Researcher: The target is an mRNA interferase from Flammeovirga: MKRGEIWLIDFDPSRGKEQKKVRPALIIGSDHLNGLPIRIILPITGTQRITHVAITASQDNGLIKDSFIDTVQIKSFSNERLIKKMGVIDNMTFAKVLAKVSHNLGLN

The starting antibody Fv, numbered sequentially along each chain (H: heavy, L: light, target unprefixed), is: VH: EVQLVESGGGLVQPGGSLRLSCAASGFSISDYDMHWVRQAPGKGLEWVAKIQASNGNTYYADSVKGRFTISADTSKNTAYLQMNSLRAEDTAVYYCSRDLSGGTSNYLAYWGQGTLVTVSS VL: DIQMTQSPSSLSASVGDRVTITCRASQDIDIEVAWYQQKPGKAPKLLIYSDDTLQSGVPSRFSGSRSGTDFTLTISSLQPEDFATYYCQQDSPVLLPTFGQGTKVEIK

Predicted complex (target, then binder):
């Protein structure tokens, strides 16, 4: 579970229910944090927003259709919620994501 | 006006090959994802394959992966489905379809009339 | 993989009846649903997309809704031309498109 990987993640906070909400997400946390039992992620959605970064679907990233990375909804999830690796983001798109996150956090 | 016209269907023996064509008009196939959907006689719809306009990436249902190849020729504004190693269960009407939104959804807004493929000894 | 289970498989109704068809997703993955109408010997026709958005040229007696993983097509007042088979189809960034098995609507 490394930085730049795209995973299916269980976002459902309700335990014990049969219905689960599983969504794709991008791992953005630095790999020096990988000793922790959590990962820092951005959700991937089908909805275009000004705060989202477009990602083109490919065999390498495992997406089925062109999608959008939500750069505002930064979340930390337990490693147990990471269900299946879908693929890896391309370097150019990842650079755009990190630039947008940095801007959203006022770091530039 | 958007139109899709399939051709190339027919009778073929098991193990044989067939190439379907989908001639598009009223839009450029370079701007939209093109799909194939099939329907066996008396059965429901089964999604088969798509090709992305933006990058040429292809996706296949597990039932056809390795045997079927979707392609597009933008100069002829035509999509193709090359079907190899055909089996009796591939017998169906094959529809060509165009997505609604140009690659950000898999909603099938426009459909051709279909072409019948029969795989029989 | 996700299953889209339609119910009922078939129904008989009279002109003017309210008809409801349900499609259930086997998982709450990030999906949206389209509905198609197919008459015998014809290609399917898109009625509704994004759960509840009516396609251009489709009569307003058709509507769509969603509750969790249950997706519903409603025909508020059945007309003779509505005799057809109806299919749901899921759209997802993570799963290949799949159709429900279909619901045949017959007029008494």

Modeller: All structures and outcomes here are computed predictions, not laboratory measurements.

Researcher: The first step is H:S30N + H:T58V. H:S30 in CDR-H1 has no stable target contact, while H:T58 in CDR-H2 hydrogen-bonds to Q59 through its backbone. What happens?

Modeller: The modelled interface improves, and this becomes the working design. H:N30 makes no lasting contact either, and valine keeps the backbone bond. H:N57 gains a hydrogen bond to Q59 and L:P93 settles against P24, though H:N55 loses its bond to A57. The benefit may be indirect, and neither replacement can be credited alone.

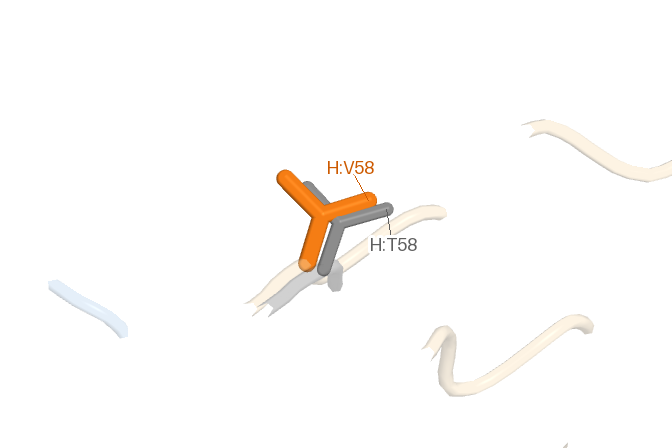
H:T58V, with no target residue near enough to draw; close-ups show old side chains in gray, new ones in orange and target residues in blue. In every panel, a dashed line is a polar contact in that particular model; only those that persist from model to model count as bonds in the text.

Researcher: What about H:V58L + L:D28I? H:V58 holds Q59 by its backbone, and L:D28 in CDR-L1 rests against K20 and pairs backbones with V22.

Modeller: It underperforms badly in silico, with no reliable placement on the target. Removing an acid beside target lysines could be costly, though leucine may contribute.

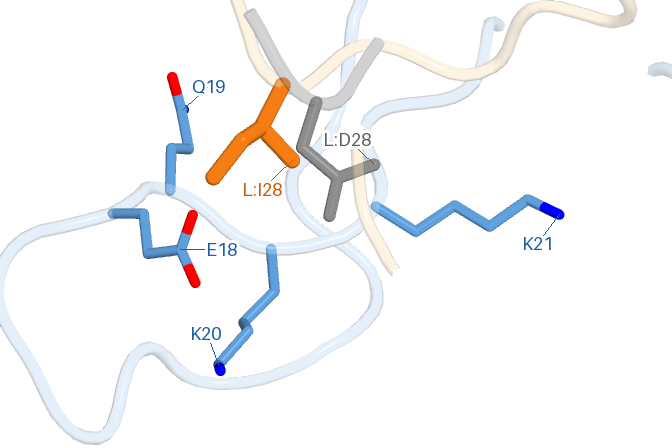
L:D28I beside target E18, Q19, K20 and K21.

Researcher: Next is H:N57Q + H:N106R. H:N57 hydrogen-bonds to Q59 and the A57 backbone, and H:N106 in CDR-H3 grazes I64 and K65.

Modeller: This is predicted to weaken binding, so the working design stays. Glutamine lies against S58 and Q59 and bonds to the Q59 backbone, leaving A57 to neighbouring residues. Arginine only brushes K65. The H:Q52 bond to D66 and the L:D30 bond to V22 disappear, perhaps because the longer side chains shift the fit.

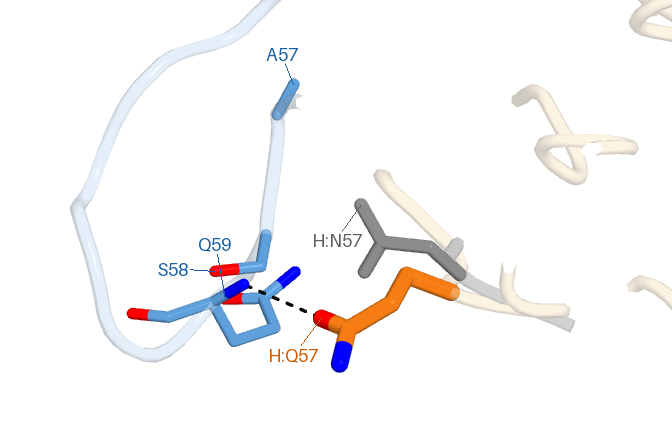
H:N57Q with target A57, S58 and Q59.

Researcher: And H:T104N + L:D91E? H:T104 in CDR-H3 sits against F68, and L:D91 in CDR-L3 packs and forms a salt bridge with K65.

Modeller: The modelled interface deteriorates sharply, leaving no trustworthy arrangement. Glutamate keeps the charge, so its extra length may be the trouble, or else the loss of threonine's methyl group near F68.

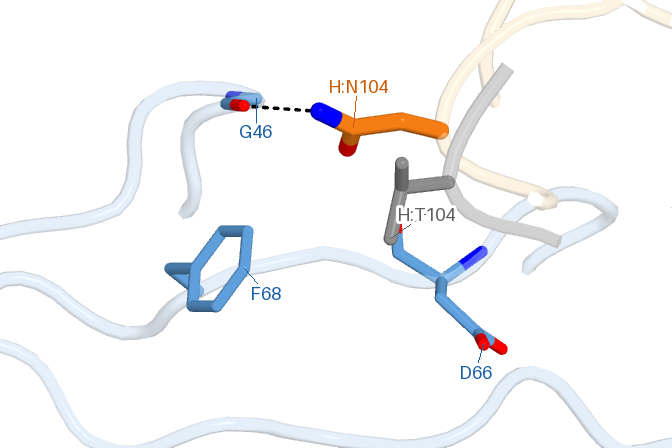
H:T104N near target G46, D66 and F68.

Researcher: How does L:I29K fare? This CDR-L1 isoleucine leans on V22.

Modeller: It underperforms in silico and is dropped. Lysine still reaches V22, and L:D28 gains a salt bridge with R23, but the L:D30 bond to V22 and the H:T104 contact with F68 are among the losses. A positive charge probably sits poorly beside a valine and an arginine.

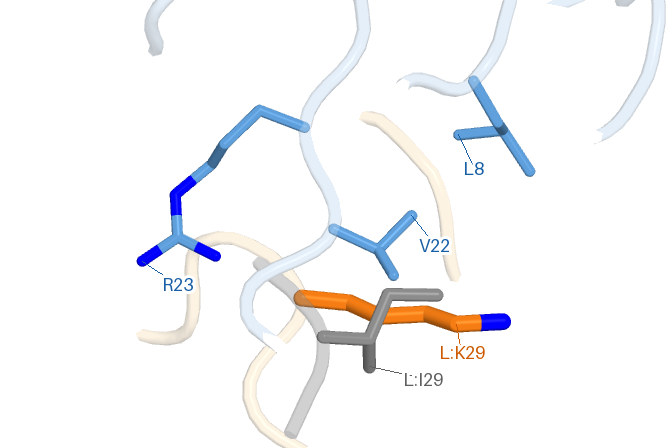
L:I29K with target L8, V22 and R23.

Researcher: Consider H:N57Y + H:T104P, at the residues that bond to A57 and Q59 and touch F68, respectively.

Modeller: Predicted binding weakens greatly, and no credible complex emerges. Tyrosine is much bulkier than asparagine, while proline constrains the backbone next to H:G103, which bonds to D66. Either could be responsible.

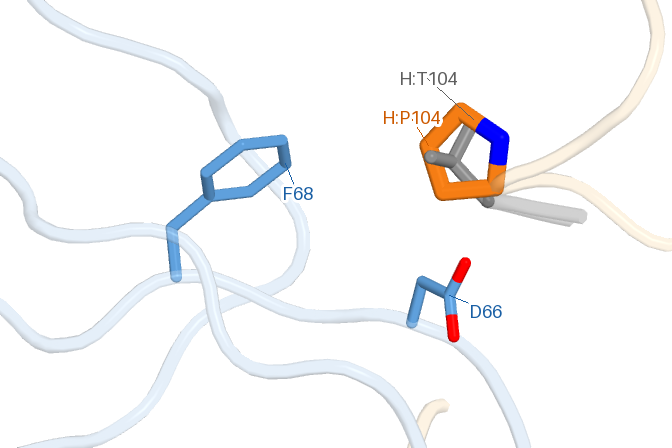
H:T104P beside target D66 and F68.

Researcher: What of L:D91N + L:V94F in CDR-L3? The aspartate pairs with K65, and the valine nestles among L8, P24 and M86.

Modeller: The pair falls far short in silico, without a dependable binding position. Asparagine cannot form a salt bridge, and phenylalanine may be too large for that hydrophobic patch.

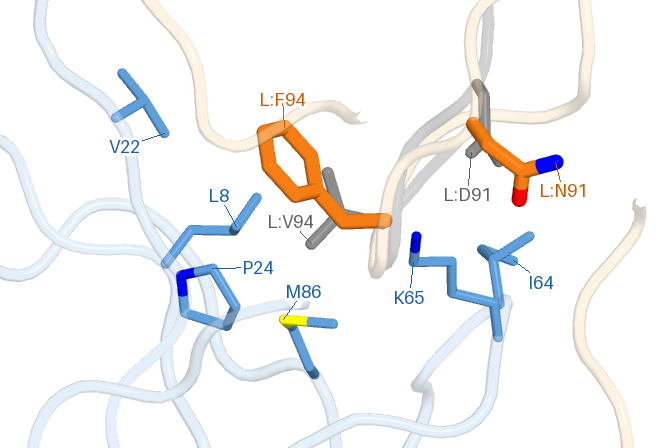
L:D91N + L:V94F with target L8, V22, P24, I64, K65 and M86.

Researcher: Then comes L:L96N, at a CDR-L3 leucine that packs against I64.

Modeller: This replacement alone makes the modelled interface deteriorate severely, and the antibody's placement becomes uncertain. A polar amide is probably a poor substitute for leucine against the hydrocarbon side chain of I64.

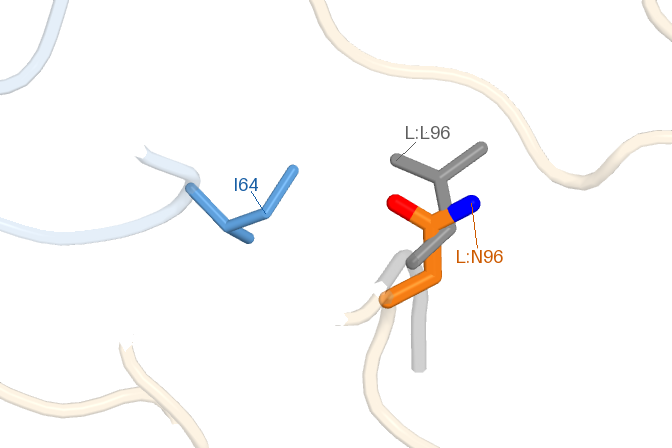
L:L96N next to target I64.

Researcher: And H:D33E? That CDR-H1 aspartate has no consistent contact with the target.

Modeller: It outperforms the working design in silico and takes its place. Glutamate makes no consistent contact either. H:T104 now also touches D66, while H:N57 loses its bond to Q59. These changes do not clearly explain the gain.

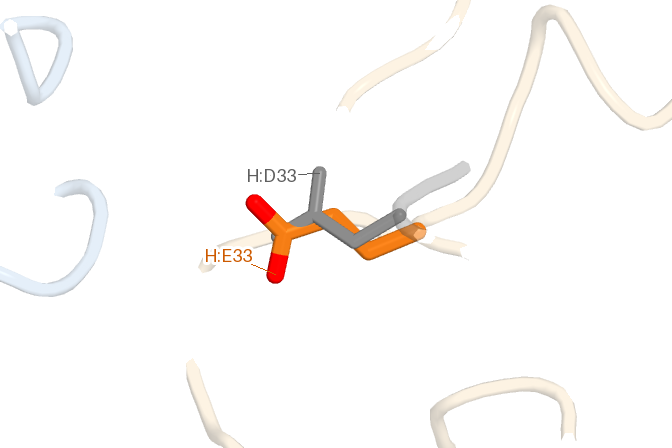
H:D33E, with no target residue near enough to draw.

Researcher: What follows from L:V94Y + L:L95F? L:V94 contacts L8, P24 and M86, and L:L95 just skims I64.

Modeller: The modelled interface deteriorates substantially, so neither is kept. Tyrosine retains L8 and M86 but misses P24, and phenylalanine only grazes L8 and I64. The L:D30 bond to V22 and the H:T104 contact with F68 go. As with L:V94F, an aromatic ring may fit this patch poorly, but neither is tested alone.

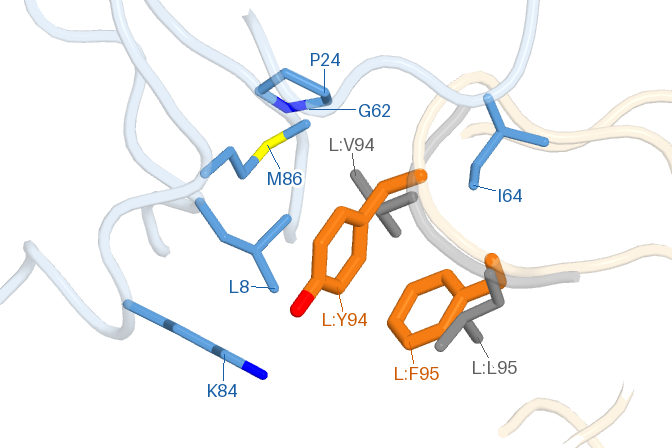
L:V94Y + L:L95F with target L8, P24, G62, I64, K84 and M86.

Researcher: Next is H:T104E + L:D30Q. H:T104 touches D66 and F68, while L:D30 in CDR-L1 pairs backbones with V22 and rests on R23.

Modeller: These are predicted to weaken binding drastically, and no convincing complex forms. The pair puts an acid near D66 and removes one near R23, both plausibly unfavourable.

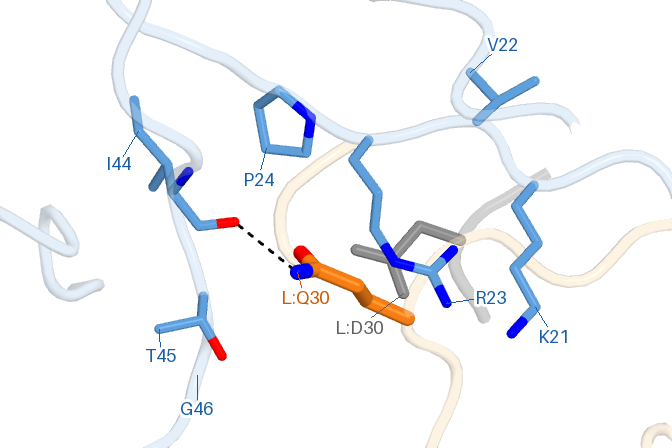
L:D30Q near target K21, V22, R23 and P24.

Researcher: How about H:T104V + L:L95F, again changing the threonine against D66 and F68 and the leucine at the edge of I64?

Modeller: In silico, it underperforms by a wide margin. Valine loses F68 and merely brushes K65 and D66, while phenylalanine scarcely reaches I64. Valine resembles threonine in shape, so the hydroxyl may matter, but L:L95F also appears in an earlier large decline.

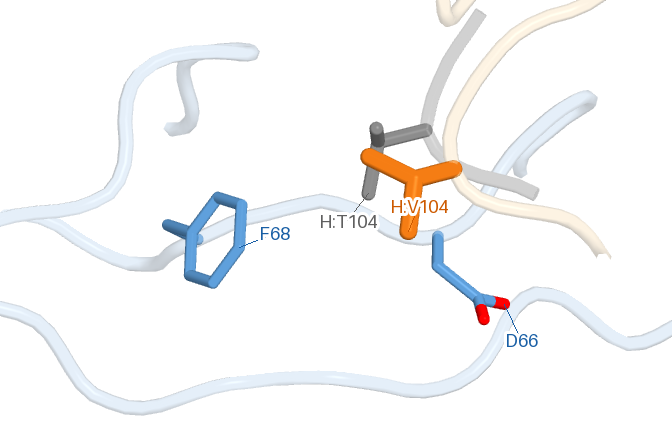
H:T104V beside target D66 and F68.

Researcher: And L:I29M + L:T53N? L:I29 lies against V22, and L:T53 in CDR-L2 has no regular target contact.

Modeller: The modelled interface deteriorates, and the working design stands. Methionine keeps V22 and asparagine finds no partner. H:Y59 and L:D28 gain bonds to the target backbone, while H:T104 loses D66. The contacts leave the decline unexplained, although the lysine result also suggests a preference for compact, branched isoleucine.

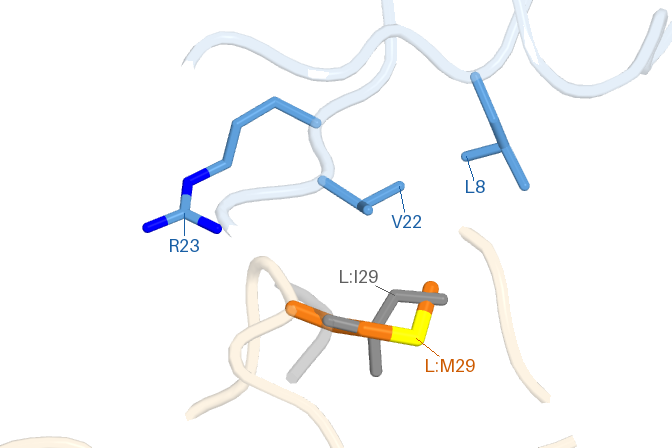
L:I29M with target L8, V22 and R23.

Researcher: What does H:N57D + H:V58P do? H:N57 bonds to the A57 backbone, and the H:V58 backbone bonds to Q59.

Modeller: Predicted binding weakens markedly. Proline preserves the Q59 bond, but aspartate loses A57 and only skims S58 and Q59, and H:T104 leaves F68. Aspartate lacks asparagine's hydrogen-bond donor, a likely cost, though proline may also strain the loop.

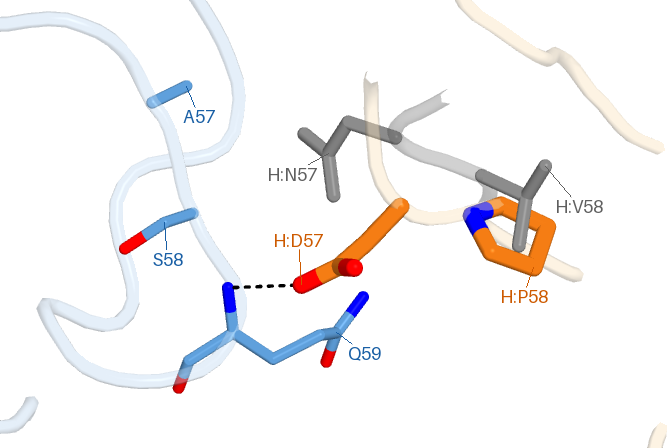
H:N57D + H:V58P with target A57, S58 and Q59.

Researcher: Consider H:G103M + L:D30I. These residues make backbone-to-backbone bonds with D66 and V22 respectively, and L:D30 also touches R23.

Modeller: It underperforms heavily in silico, with no reliable docking. Glycine's close approach may leave no room for a side chain, and isoleucine, like glutamine earlier, removes the acid beside R23.

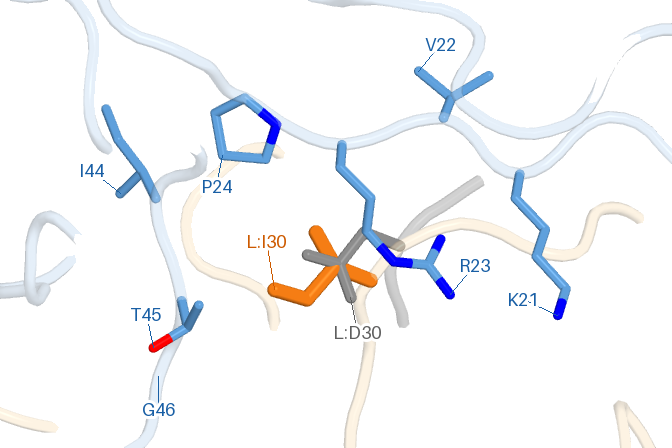
L:D30I near target K21, V22, R23 and P24.

Researcher: What about L:L95I, at the leucine with only a glancing contact to I64?

Modeller: The modelled interface is essentially unchanged, so the working design keeps leucine. Isoleucine touches I64 just as lightly, suggesting that this peripheral position tolerates a similar size and chemistry.

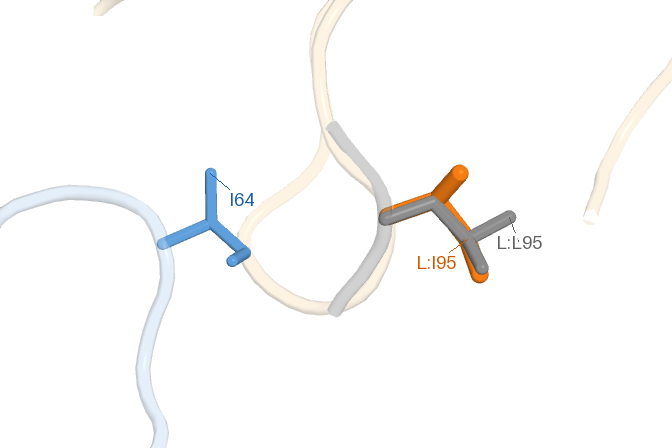
L:L95I next to target I64.

Researcher: And H:Y59K + L:S92N? H:Y59 in CDR-H2 bonds to the L63 backbone and packs against I64, while L:S92 in CDR-L3 brushes I64 and K65.

Modeller: The modelled interface deteriorates greatly, and no placement is dependable. Lysine probably cannot reproduce tyrosine's combination of a flat packing surface and a well-placed hydroxyl, although asparagine could also crowd CDR-L3.

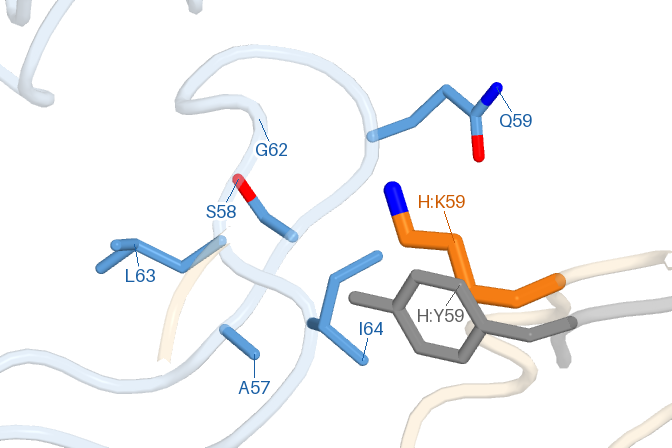
H:Y59K near target S58, Q59, L63 and I64.

Researcher: How does H:Q52R + L:D28E fare? By now H:Q52 in CDR-H2 has no persistent contact, and L:D28 only grazes K20, K21 and V22.

Modeller: This is predicted to strengthen binding and becomes the working design. H:R52 forms a salt bridge with D66, while L:E28 packs against K21 and forms a salt bridge with it. H:Y59 gains a bond to the S58 backbone, though H:T104 loses F68. Both longer side chains reach opposite charges, a likely source of the gain, but their shares cannot be separated.

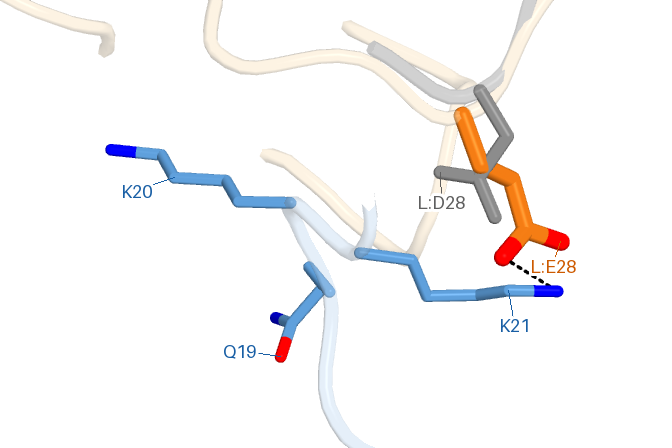
L:D28E with target Q19, K20 and K21.

Researcher: Which design is best overall?

Modeller: The one carrying H:S30N + H:D33E + H:Q52R + H:T58V + L:D28E, which far outperforms the start in silico and has a confidently predicted interface: VH: EVQLVESGGGLVQPGGSLRLSCAASGFSINDYEMHWVRQAPGKGLEWVAKIRASNGNVYYADSVKGRFTISADTSKNTAYLQMNSLRAEDTAVYYCSRDLSGGTSNYLAYWGQGTLVTVSS VL: DIQMTQSPSSLSASVGDRVTITCRASQEIDIEVAWYQQKPGKAPKLLIYSDDTLQSGVPSRFSGSRSGTDFTLTISSLQPEDFATYYCQQDSPVLLPTFGQGTKVEIK

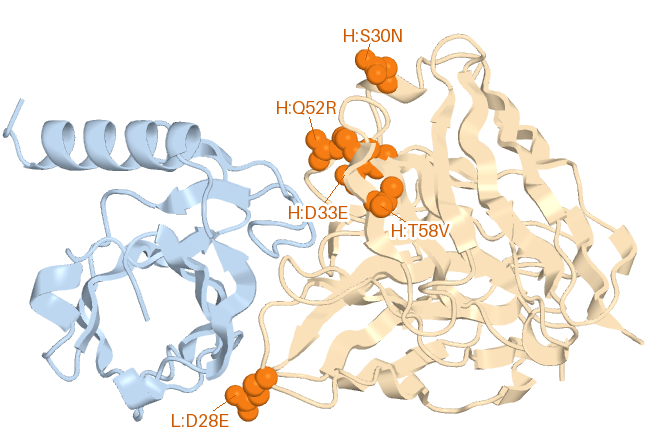
The final complex, with the target pale blue, the binder pale orange and side chains that differ from the start as orange spheres.

Researcher: What does this target want from a binder?

Modeller: The predictions favor hydrophobic contacts surrounded by complementary charges. L:L96 and H:Y59 cover I64, L:V94 fits among L8, P24 and M86, and L:I29 meets V22. Acids suit the target's basic residues, with L:E28 at K21, L:E32 at K20, L:D30 beside R23 and L:D91 at K65, while H:R52 answers the acidic D66.

The target's backbone offers further anchors: H:K50, H:N57 and H:Y59 reach it with polar side chains, and L:D30, L:P93 and H:G103 through their own backbones.

The clearest things to avoid, from single replacements, are a polar amide at L:96 and lysine at L:29. With less certainty, since the evidence comes from pairs, the predictions disfavor aromatics at L:94 and L:95, removing the CDR-L1 acids, and replacing H:N57, H:Y59, H:G103, H:T104 or L:D91.